# Substitutions in an antibody against a Lachnospiraceae helix-turn-helix protein

The target is a helix-turn-helix domain-containing protein from Lachnospiraceae.

Target sequence: MPQTSHPISSDQEHAVLTVLSVADVAEYLCVGKNRVYELLNTGKLKGFRIGVAWKISQVALEAYILDASKL

Starting antibody Fv, with each chain numbered sequentially: VH: EVQLQQSGPELVQPGASVKISCKTSGYIFTDDAMHWVKQSHGKSLEWIGGILMRNGYTSYKQSFKDKATLTVDKSSSTAYMELNSLTSEDSAVYYCATERKEYWGQGTLVTVSA VL: DILLTQSPAILSVSPGERVSFSCRASQSVGNELHWFQQRINGSPRLLIEYTSTLASGIPSRFSGSGSGTDFTLTINSVESEDIADYYCQQSMGDYWTFGSGTKLEIK

This is the structural model for those sequences.
């Protein structure tokens, strides 16, 4: 049951179903958008396309953070 | 250093087809989408559609899906747009632009005249 | 479709003045509202992305603000090179839409 795309901080009841844009991820990670595109294009951050637009699930972002945080 | 070089202007008859090229040079072309935009004289910009450079997957604005065909030749880093069944309403400048919106082609003028 | 309404159609100001361009979306676009400059015979040039982020190489006199449905581009001290048309563009949907544009004239 997919949710409409909303900023991560605006709908905590539906956080695991939230779909994010590149802009949302850039803001969340405190990086520029080109860094997010690099992560997506190299596969380090898992994303998918709707049409030709990148989308990132909240779960995929959390998985990236967890994996990047491991020693 | 990144450049999008479009093919030159086209003067064509109603009912004809035209194929516009957008050749990229520089670093950007691996997984980016290429977008196409129409600008009729004195009017705003209108999105036509986009194509994934990696695999040729396309998405179109509904009003253009029977008008425009987007393709890509990955080996030459060139995107193409073909416009069919041209009418005077298709006379416009057409732009290619990268997904990140930082790079635009110089535009290709298409003039459809009887 | 998400419609963008720009107002006014023409802004006429003197050099050095502060000017603001308005863009209103028919539904929320979050922060996915971008601004372009187009000089006569030129291609669109990205000025501001994601509401307020200055694009690479753009002078700091340009700034953007807003959220949701109401967005503003500001030039804090207009220069003669700023004579151009200005467009807002949204990328929230799986498509782009553009506003009708605002022409900036310098007196």
């Amino acid at each position: 049951m997919p949710q409409t795309s909303h900023p991560i901080s605006s709908d905590q009841e539906h956080a695991v179903l939230t779909v994010l844009s590149v802009a949302d991820v850039a803001e969340y990670l405190c990086v520029g958008k080109n860094r997010v595109y690099e992560l997506l294009n190299t596969g380090k951050l898992k994303g998918f396309r709707i049409g030709v637009a990148w989308k990132i699930s909240q779960v995929a972002l959390e998985a990236y953070i967890l994996d990047a945080s491991k020693l | 250093e990144v450049q999008l070089q479009q093919s030159g202007p086209e003067l064509v008859q109603p009912g004809a087809s035209v194929k516009i090229s957008c050749k990229t040079s520089g670093y950007i072309f691996t997984d980016d989408a290429m977008h196409w935009v129409k600008q009729s004289h004195g009017k705003s910009l209108e999105w036509i559609g986009g194509i994934l450079m990696r695999n040729g997957y396309t998405s179109y604005k509904q009003s253009f899906k029977d008008k425009a065909t987007l393709t890509v030749d990955k080996s030459s880093s060139t995107a193409y747009m073909e416009l069919n069944s041209l009418t005077s309403e298709d006379s416009a400048v057409y732009y290619c632009a990268t997904e990140r919106k930082e790079y635009w082609g110089q535009g290709t003028l298409v003039t459809v005249s009887a | 479709d998400i419609l963008l309404t720009q107002s006014p159609a023409i802004l006429s100001v003197s050099p050095g003045e502060r000017v603001s361009f308005s863009c209103r979306a028919s539904q929320s676009v979050g922060n996915e509202l971008h601004w372009f400059q187009q000089r006569i015979n030129g291609s669109p040039r990205l000025l501001i992305e994601y509401t307020s982020t200055l694009a690479s190489g753009i002078p700091s006199r340009f700034s953007g603000s807003g959220s949701g449905t109401d967005f503003t581009l500001t030039i804090n001290s207009v220069e003669s090179e700023d004579i151009a048309d200005y467009y807002c563009q949204q990328s929230m949907g799986d498509y782009w839409t553009f506003g009708s544009g605002t022409k900036l004239e310098i007196k």

All structures and binding effects here are computed predictions, and experiments might tell a different story.

## Phenylalanine, tyrosine and phenylalanine in place of heavy Ile51, Glu99 and Arg100

The first mutant puts phenylalanine in place of heavy Ile51, tyrosine in place of heavy Glu99 and phenylalanine in place of heavy Arg100. Ile51 only grazes target Val52. Glu99 and Arg100 both rest against target Tyr37, with Glu99 forming a salt bridge to target Arg49 and Arg100 a hydrogen bond to target Asn34.

The mutant underperforms in silico, so the starting design remains the template, the best design so far and the basis for the next mutant. No reliable binding arrangement emerges. Losing polar contacts may matter, but no single substitution can be blamed.

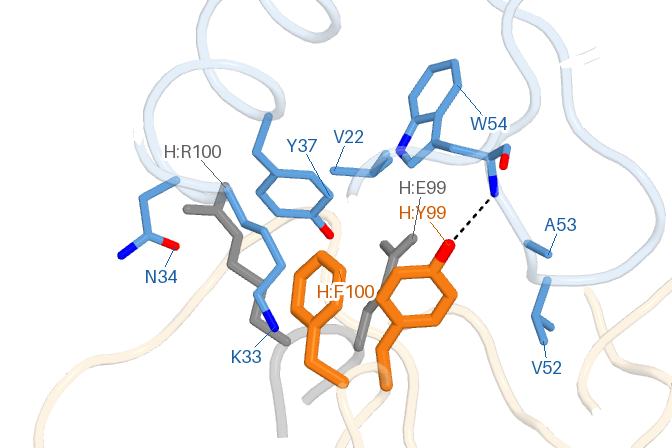
Tyrosine and phenylalanine in place of heavy Glu99 and Arg100 near target Asn34 and Tyr37, with old side chains gray, new ones orange and target residues blue. Each close-up shows one of several predicted models, with close polar atoms joined by dashes; the text goes by what most predictions agree on, which may be fewer bonds.

## Glutamate in place of heavy Arg100

This substitution reverses the charge of heavy Arg100, the CDR-H3 residue touching target Asn34 and Tyr37.

In silico, the mutant outperforms the template and replaces it. Glu100 lies against target Lys33 and Tyr37, making a salt bridge to the lysine and a hydrogen bond to the tyrosine. An acid probably suits the neighborhood of Lys33 better than another positive charge. Other contacts rearrange too: heavy Tyr57 reaches target Val52, while heavy Glu99 lets go of target Tyr37 and Arg49.

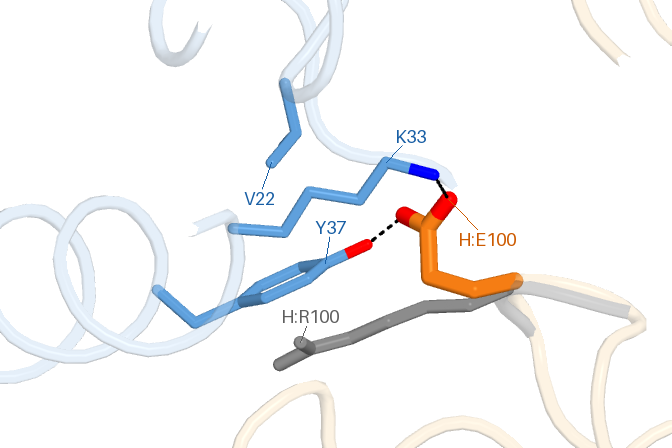
Glutamate in place of heavy Arg100 near target Lys33 and Tyr37, with the old binder overlaid on the new pose.

## Tryptophan in place of heavy Ser59

Heavy Ser59, in CDR-H2, sits against target Gly51. With tryptophan in its place, the mutant underperforms by a wide margin in silico, and the serine stays. The complex cannot be modelled with confidence, perhaps because so close an approach to the target's loop leaves no room for a large ring.

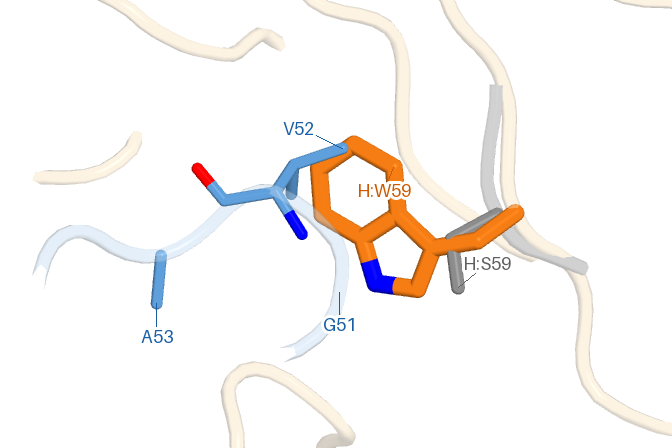
Tryptophan in place of heavy Ser59, overlaid on the earlier pose beside target Gly51, Val52 and Ala53.

## Alanine in place of light Tyr50

Light Tyr50 lies against target Ser21 and Ala23, and alanine in its place removes the ring. This mutant underperforms in silico and is set aside. Its position on the target is uncertain, but a methyl group probably cannot cover the surface that tyrosine does.

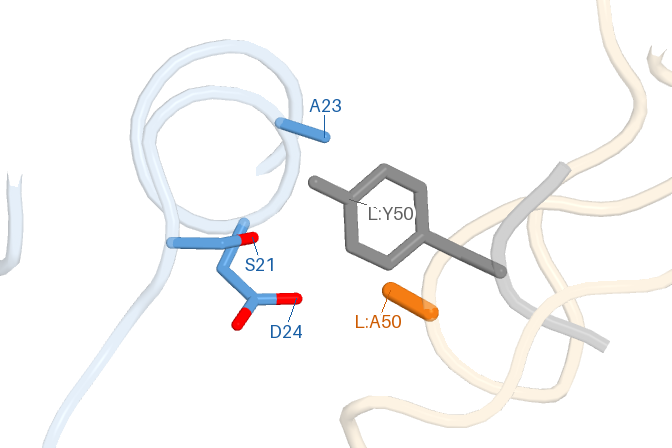
Alanine in place of light Tyr50 near target Ser21, Ala23 and Asp24.

## Tryptophan in place of heavy Ile51

Heavy Ile51 makes only glancing contact with target Val52. Tryptophan in its place underperforms badly in silico, leaving the template unchanged. There is no dependable complex to inspect. One possibility is that isoleucine supports the shape of CDR-H2 and a bulky ring disturbs it.

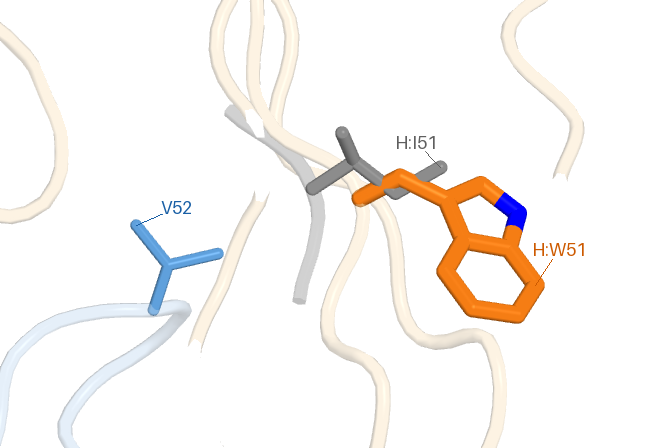
Tryptophan in place of heavy Ile51, shown with target Val52.

## Tryptophan in place of light Asn31

In CDR-L1, light Asn31 just brushes target Asp24. The mutant with tryptophan here greatly underperforms in silico and is dropped. Its contacts cannot be assigned reliably, though a large, mostly nonpolar ring may be a poor neighbor for the target's acid.

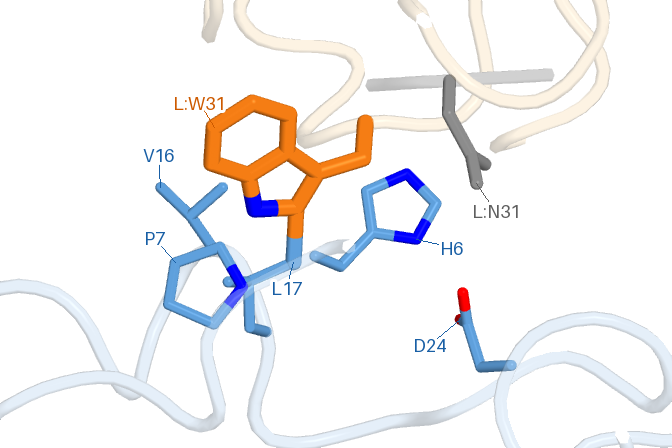
Tryptophan in place of light Asn31, shown with target His6, Pro7, Val16, Leu17 and Asp24.

## Aspartate in place of heavy Arg54

Heavy Arg54 has only marginal contact with target Asn41. Aspartate in its place shortens the side chain and reverses its charge.

The result outperforms the template in silico, and Asp54 is carried forward. It makes no consistent contact with the target, so contacts do not explain the gain. A better long-range charge balance is one possibility.

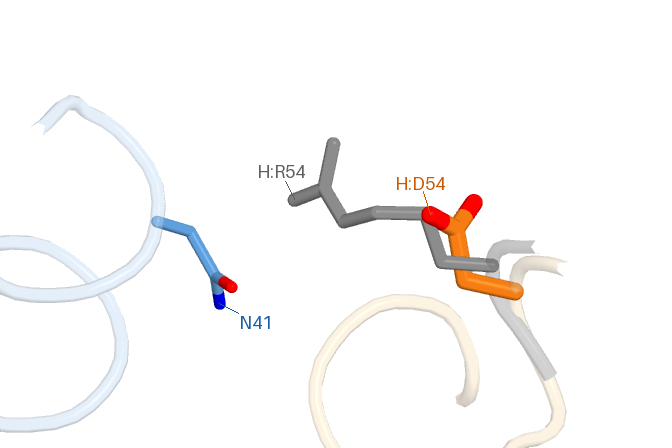
Aspartate in place of heavy Arg54, shown with target Asn41.

## Phenylalanine in place of heavy Asp32

Heavy Asp32, in CDR-H1, skims target Tyr37. Phenylalanine in its place underperforms in silico and is not kept.

The ring merely grazes target Arg49. Neighboring heavy Asp31 gains contacts with target Asn41, Arg49 and Trp54, but heavy Tyr57, Ser59 and Glu99 lose theirs along target Gly51 to Ala53. The exchange appears to cost more than it returns.

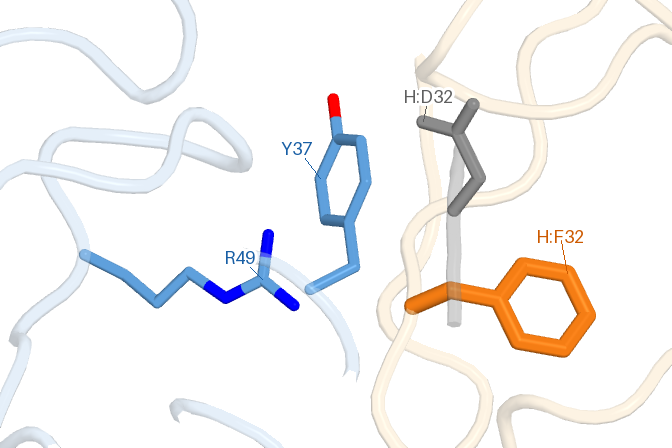
Phenylalanine in place of heavy Asp32 near target Tyr37 and Arg49.

## Threonine in place of heavy Ser59

Threonine in place of heavy Ser59 adds a methyl group to the residue facing target Gly51. In silico the mutant roughly ties with the template, which keeps its serine. Thr59 touches target Val52 as well as Gly51, suggesting that a little extra bulk fits without adding much.

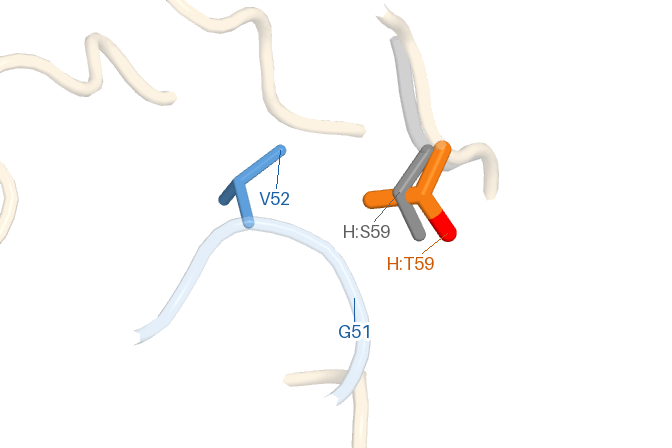
Threonine in place of heavy Ser59 beside target Gly51 and Val52.

## Tyrosines in place of heavy Asp31 and Ser59, aspartate and methionine in place of light Met92 and Gly93

Tyrosines go in place of heavy Asp31 and Ser59, which contact target Asn41 and Gly51 respectively. They come with aspartate in place of light Met92 and methionine in place of light Gly93, residues that lightly touch target Lys55 and Ile50.

The combination severely underperforms in silico, and none of it is kept. No trustworthy pose emerges. Crowding at heavy position 59 would fit the tryptophan result, but the other substitutions could also contribute.

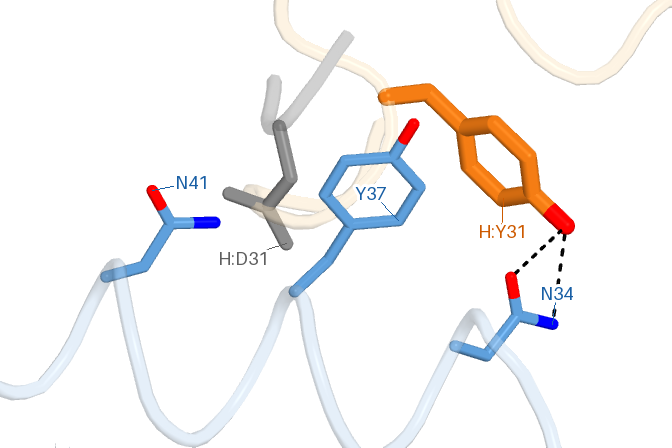
Tyrosine in place of heavy Asp31 near target Asn34, Tyr37 and Asn41.

## Methionine in place of heavy Leu52

Heavy Leu52 nestles against target Arg49 and Val52. Methionine in its place is similarly hydrophobic but unbranched.

In silico this mutant underperforms by a large margin, so leucine stays. Met52 touches the same target residues, which leaves the drop unexplained by contacts. The site may prefer a less flexible, branched side chain.

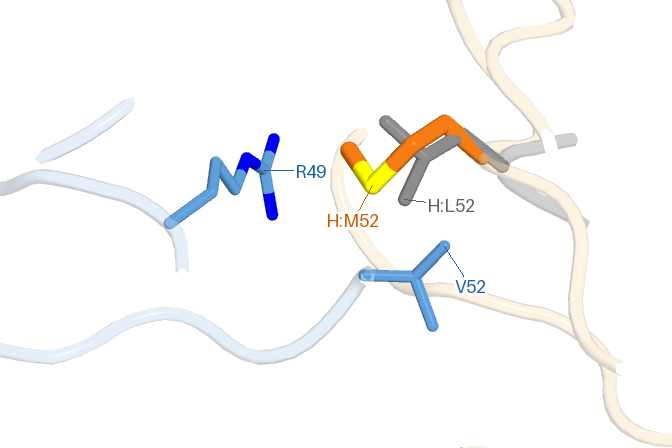
Methionine in place of heavy Leu52 beside target Arg49 and Val52.

## Tryptophan in place of heavy Asp31, tyrosines in place of heavy Asp32 and light Glu32

This mutant has tryptophan in place of heavy Asp31, which rests on target Asn41, and tyrosine in place of heavy Asp32, which skims target Tyr37. It also has tyrosine in place of light Glu32, which in the current template forms a salt bridge with target Lys55.

It outperforms the template in silico, and all three substitutions are carried forward. Heavy Trp31 lies across target Tyr37, Glu38 and Asn41, with a backbone hydrogen bond to Asn41. Heavy Tyr32 leans on target Tyr37 and hydrogen-bonds to target Asn34. Light Tyr32 touches target Ser21 and hydrogen-bonds to target Asp24, as light Asn31 loses its own bond to that acid. Heavy Glu99 also regains target Tyr37.

Broader coverage of the target's helices plausibly helps, although the credit belongs to the set.

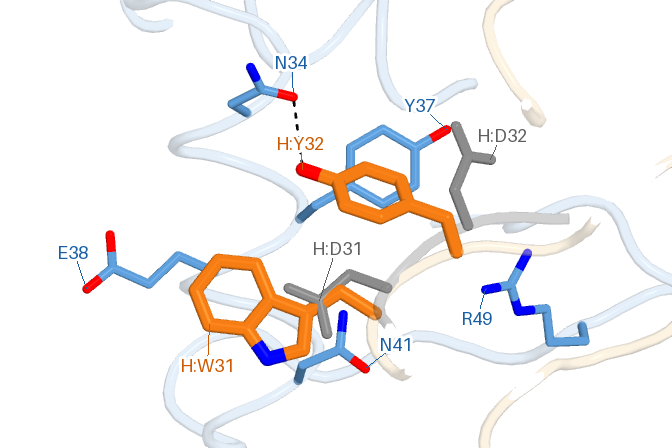
Tryptophan and tyrosine in place of heavy Asp31 and Asp32 near target Asn34, Tyr37, Glu38 and Asn41.

## Isoleucine in place of heavy Leu52

Isoleucine in place of heavy Leu52 moves the branch point of the side chain touching target Arg49 and Val52. The two designs perform about equally in silico, and the template is unchanged. Ile52 keeps the same partners, consistent with a site that accepts either branched shape.

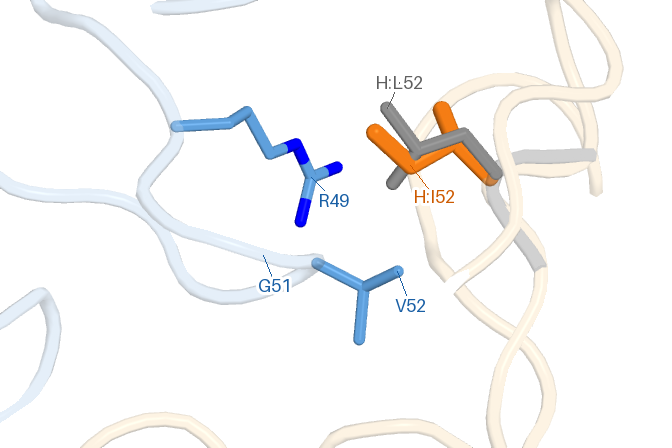
Isoleucine in place of heavy Leu52 near target Arg49, Gly51 and Val52.

## Serine, tyrosines and methionine in place of heavy Thr30, Ala33, Ile51 and Glu100

The heavy chain receives serine in place of Thr30, tyrosines in place of Ala33 and Ile51, and methionine in place of Glu100. Thr30 brushes target Asn41, while Ala33 sits against target Val52 and Ile51 grazes it. Glu100 contacts target Lys33 and hydrogen-bonds to target Tyr37.

The mutant underperforms sharply in silico and is discarded. Ser30 and Tyr51 make no lasting target contact, Tyr33 meets target Arg49 and Val52, and Met100 trades the hydrogen bond to target Tyr37 for a backbone one to target Lys33. The antibody shifts, and despite some new contacts, heavy Trp31 and Tyr32 lose their hydrogen bonds. Added bulk may push it out of position, but the individual effects cannot be separated.

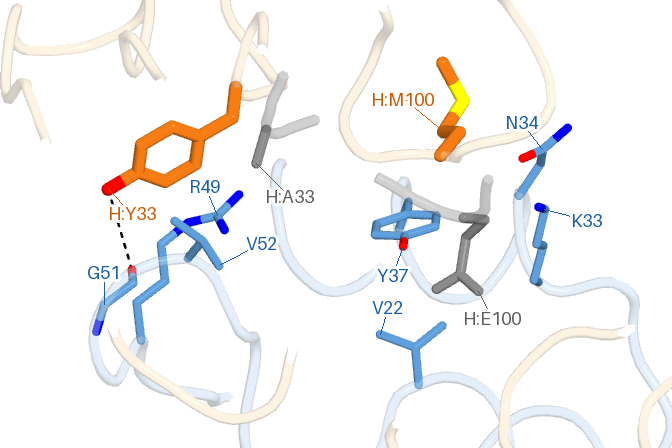
Methionine and tyrosine in place of heavy Glu100 and Ala33 near target Lys33, Tyr37, Arg49 and Val52.

## Methionine in place of heavy Tyr32

Heavy Tyr32 lies against target Tyr37 and hydrogen-bonds to target Asn34. With methionine in its place, the design greatly underperforms in silico, so tyrosine stays.

Met32 still touches Tyr37 but makes no bond to Asn34, and light Tyr32 loses its bond to target Asp24. Hydrophobic contact alone seems insufficient here, which also fits the phenylalanine result on an earlier template.

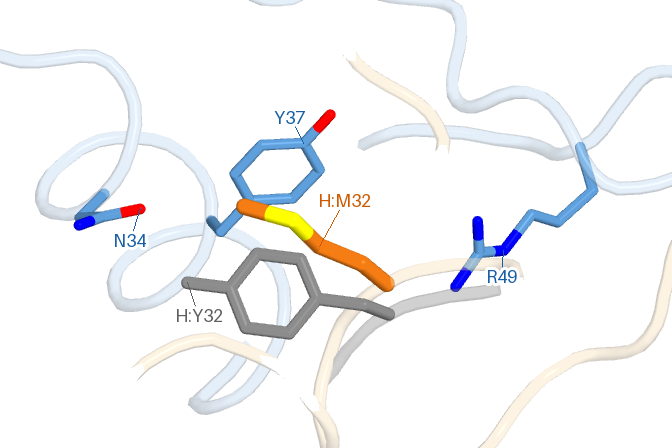
Methionine in place of heavy Tyr32 near target Asn34, Tyr37 and Arg49.

## Isoleucine in place of heavy Leu52, with arginine, glutamate and tyrosine in place of light Asn31, Asp94 and Trp96

Isoleucine again goes in place of heavy Leu52, against target Arg49 and Val52. The light chain receives arginine in place of Asn31, glutamate in place of Asp94 and tyrosine in place of Trp96. Asp94 touches target Ile50, while Asn31 and Trp96 have no consistent target partner.

In silico the mutant outperforms the template and takes over from it. Light Arg31 forms salt bridges with target Asp24 and Glu27, light Glu94 meets target Gly51, and light Tyr96 brushes target Ala53. Heavy Ile52 keeps leucine's partners, while heavy Trp31 loses contact with target Tyr37.

Since isoleucine alone makes little difference, the light chain probably contributes. Its new charge pairing is an appealing explanation, but no mutant isolates it.

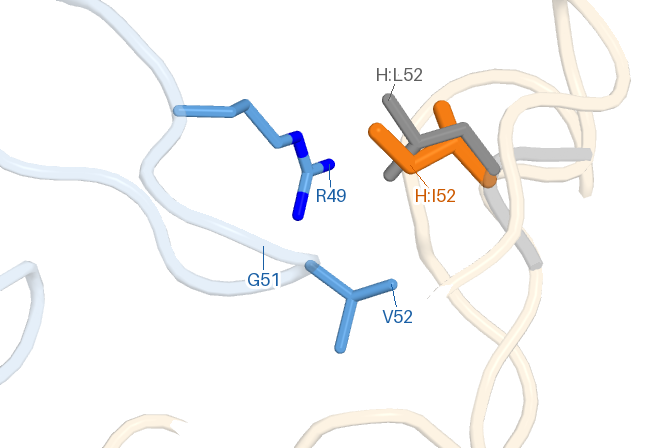
Isoleucine in place of heavy Leu52, shown with target Arg49, Gly51 and Val52.

## The resulting design

This last template is the best design overall. It far outperforms the starting antibody in silico, and its interface is predicted with confidence.

Final sequence: VH: EVQLQQSGPELVQPGASVKISCKTSGYIFTWYAMHWVKQSHGKSLEWIGGIIMDNGYTSYKQSFKDKATLTVDKSSSTAYMELNSLTSEDSAVYYCATEEKEYWGQGTLVTVSA VL: DILLTQSPAILSVSPGERVSFSCRASQSVGRYLHWFQQRINGSPRLLIEYTSTLASGIPSRFSGSGSGTDFTLTINSVESEDIADYYCQQSMGEYYTFGSGTKLEIK

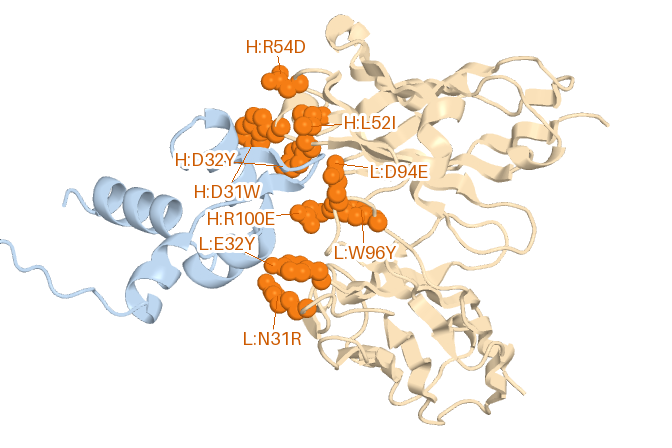
The whole final complex, with the target pale blue, the antibody pale orange and side chains that differ from the start as orange spheres.

## What this target wants from a binder

The predictions favor aromatic side chains along the target helix running through Asn34, Tyr37 and Asn41. Heavy Trp31 covers target Glu38 and Asn41, while heavy position 32 does best with tyrosine, which offers both a ring and a hydroxyl.

They also favor complementary charges. Heavy Glu100, heavy Glu102 and light Glu49 surround target Lys33, and heavy Glu99 pairs with target Arg49 in the final model. Heavy Glu99 and Glu100 also hydrogen-bond to target Tyr37. At the target's acidic Asp24 and Glu27, the favored design supplies light Arg31, supported by a hydrogen bond from light Tyr32 and by the ring of light Tyr50 on target Ala23.

Around target Gly51 and Val52, the predictions favor a compact fit, with leucine or isoleucine at heavy position 52, serine or threonine at heavy position 59, and heavy Ala33 and Tyr57 completing the contact.

The choices to avoid, by these predictions, are large rings at heavy positions 51 and 59, tryptophan at light position 31, methionine at heavy positions 32 and 52, and trimming light Tyr50 to alanine.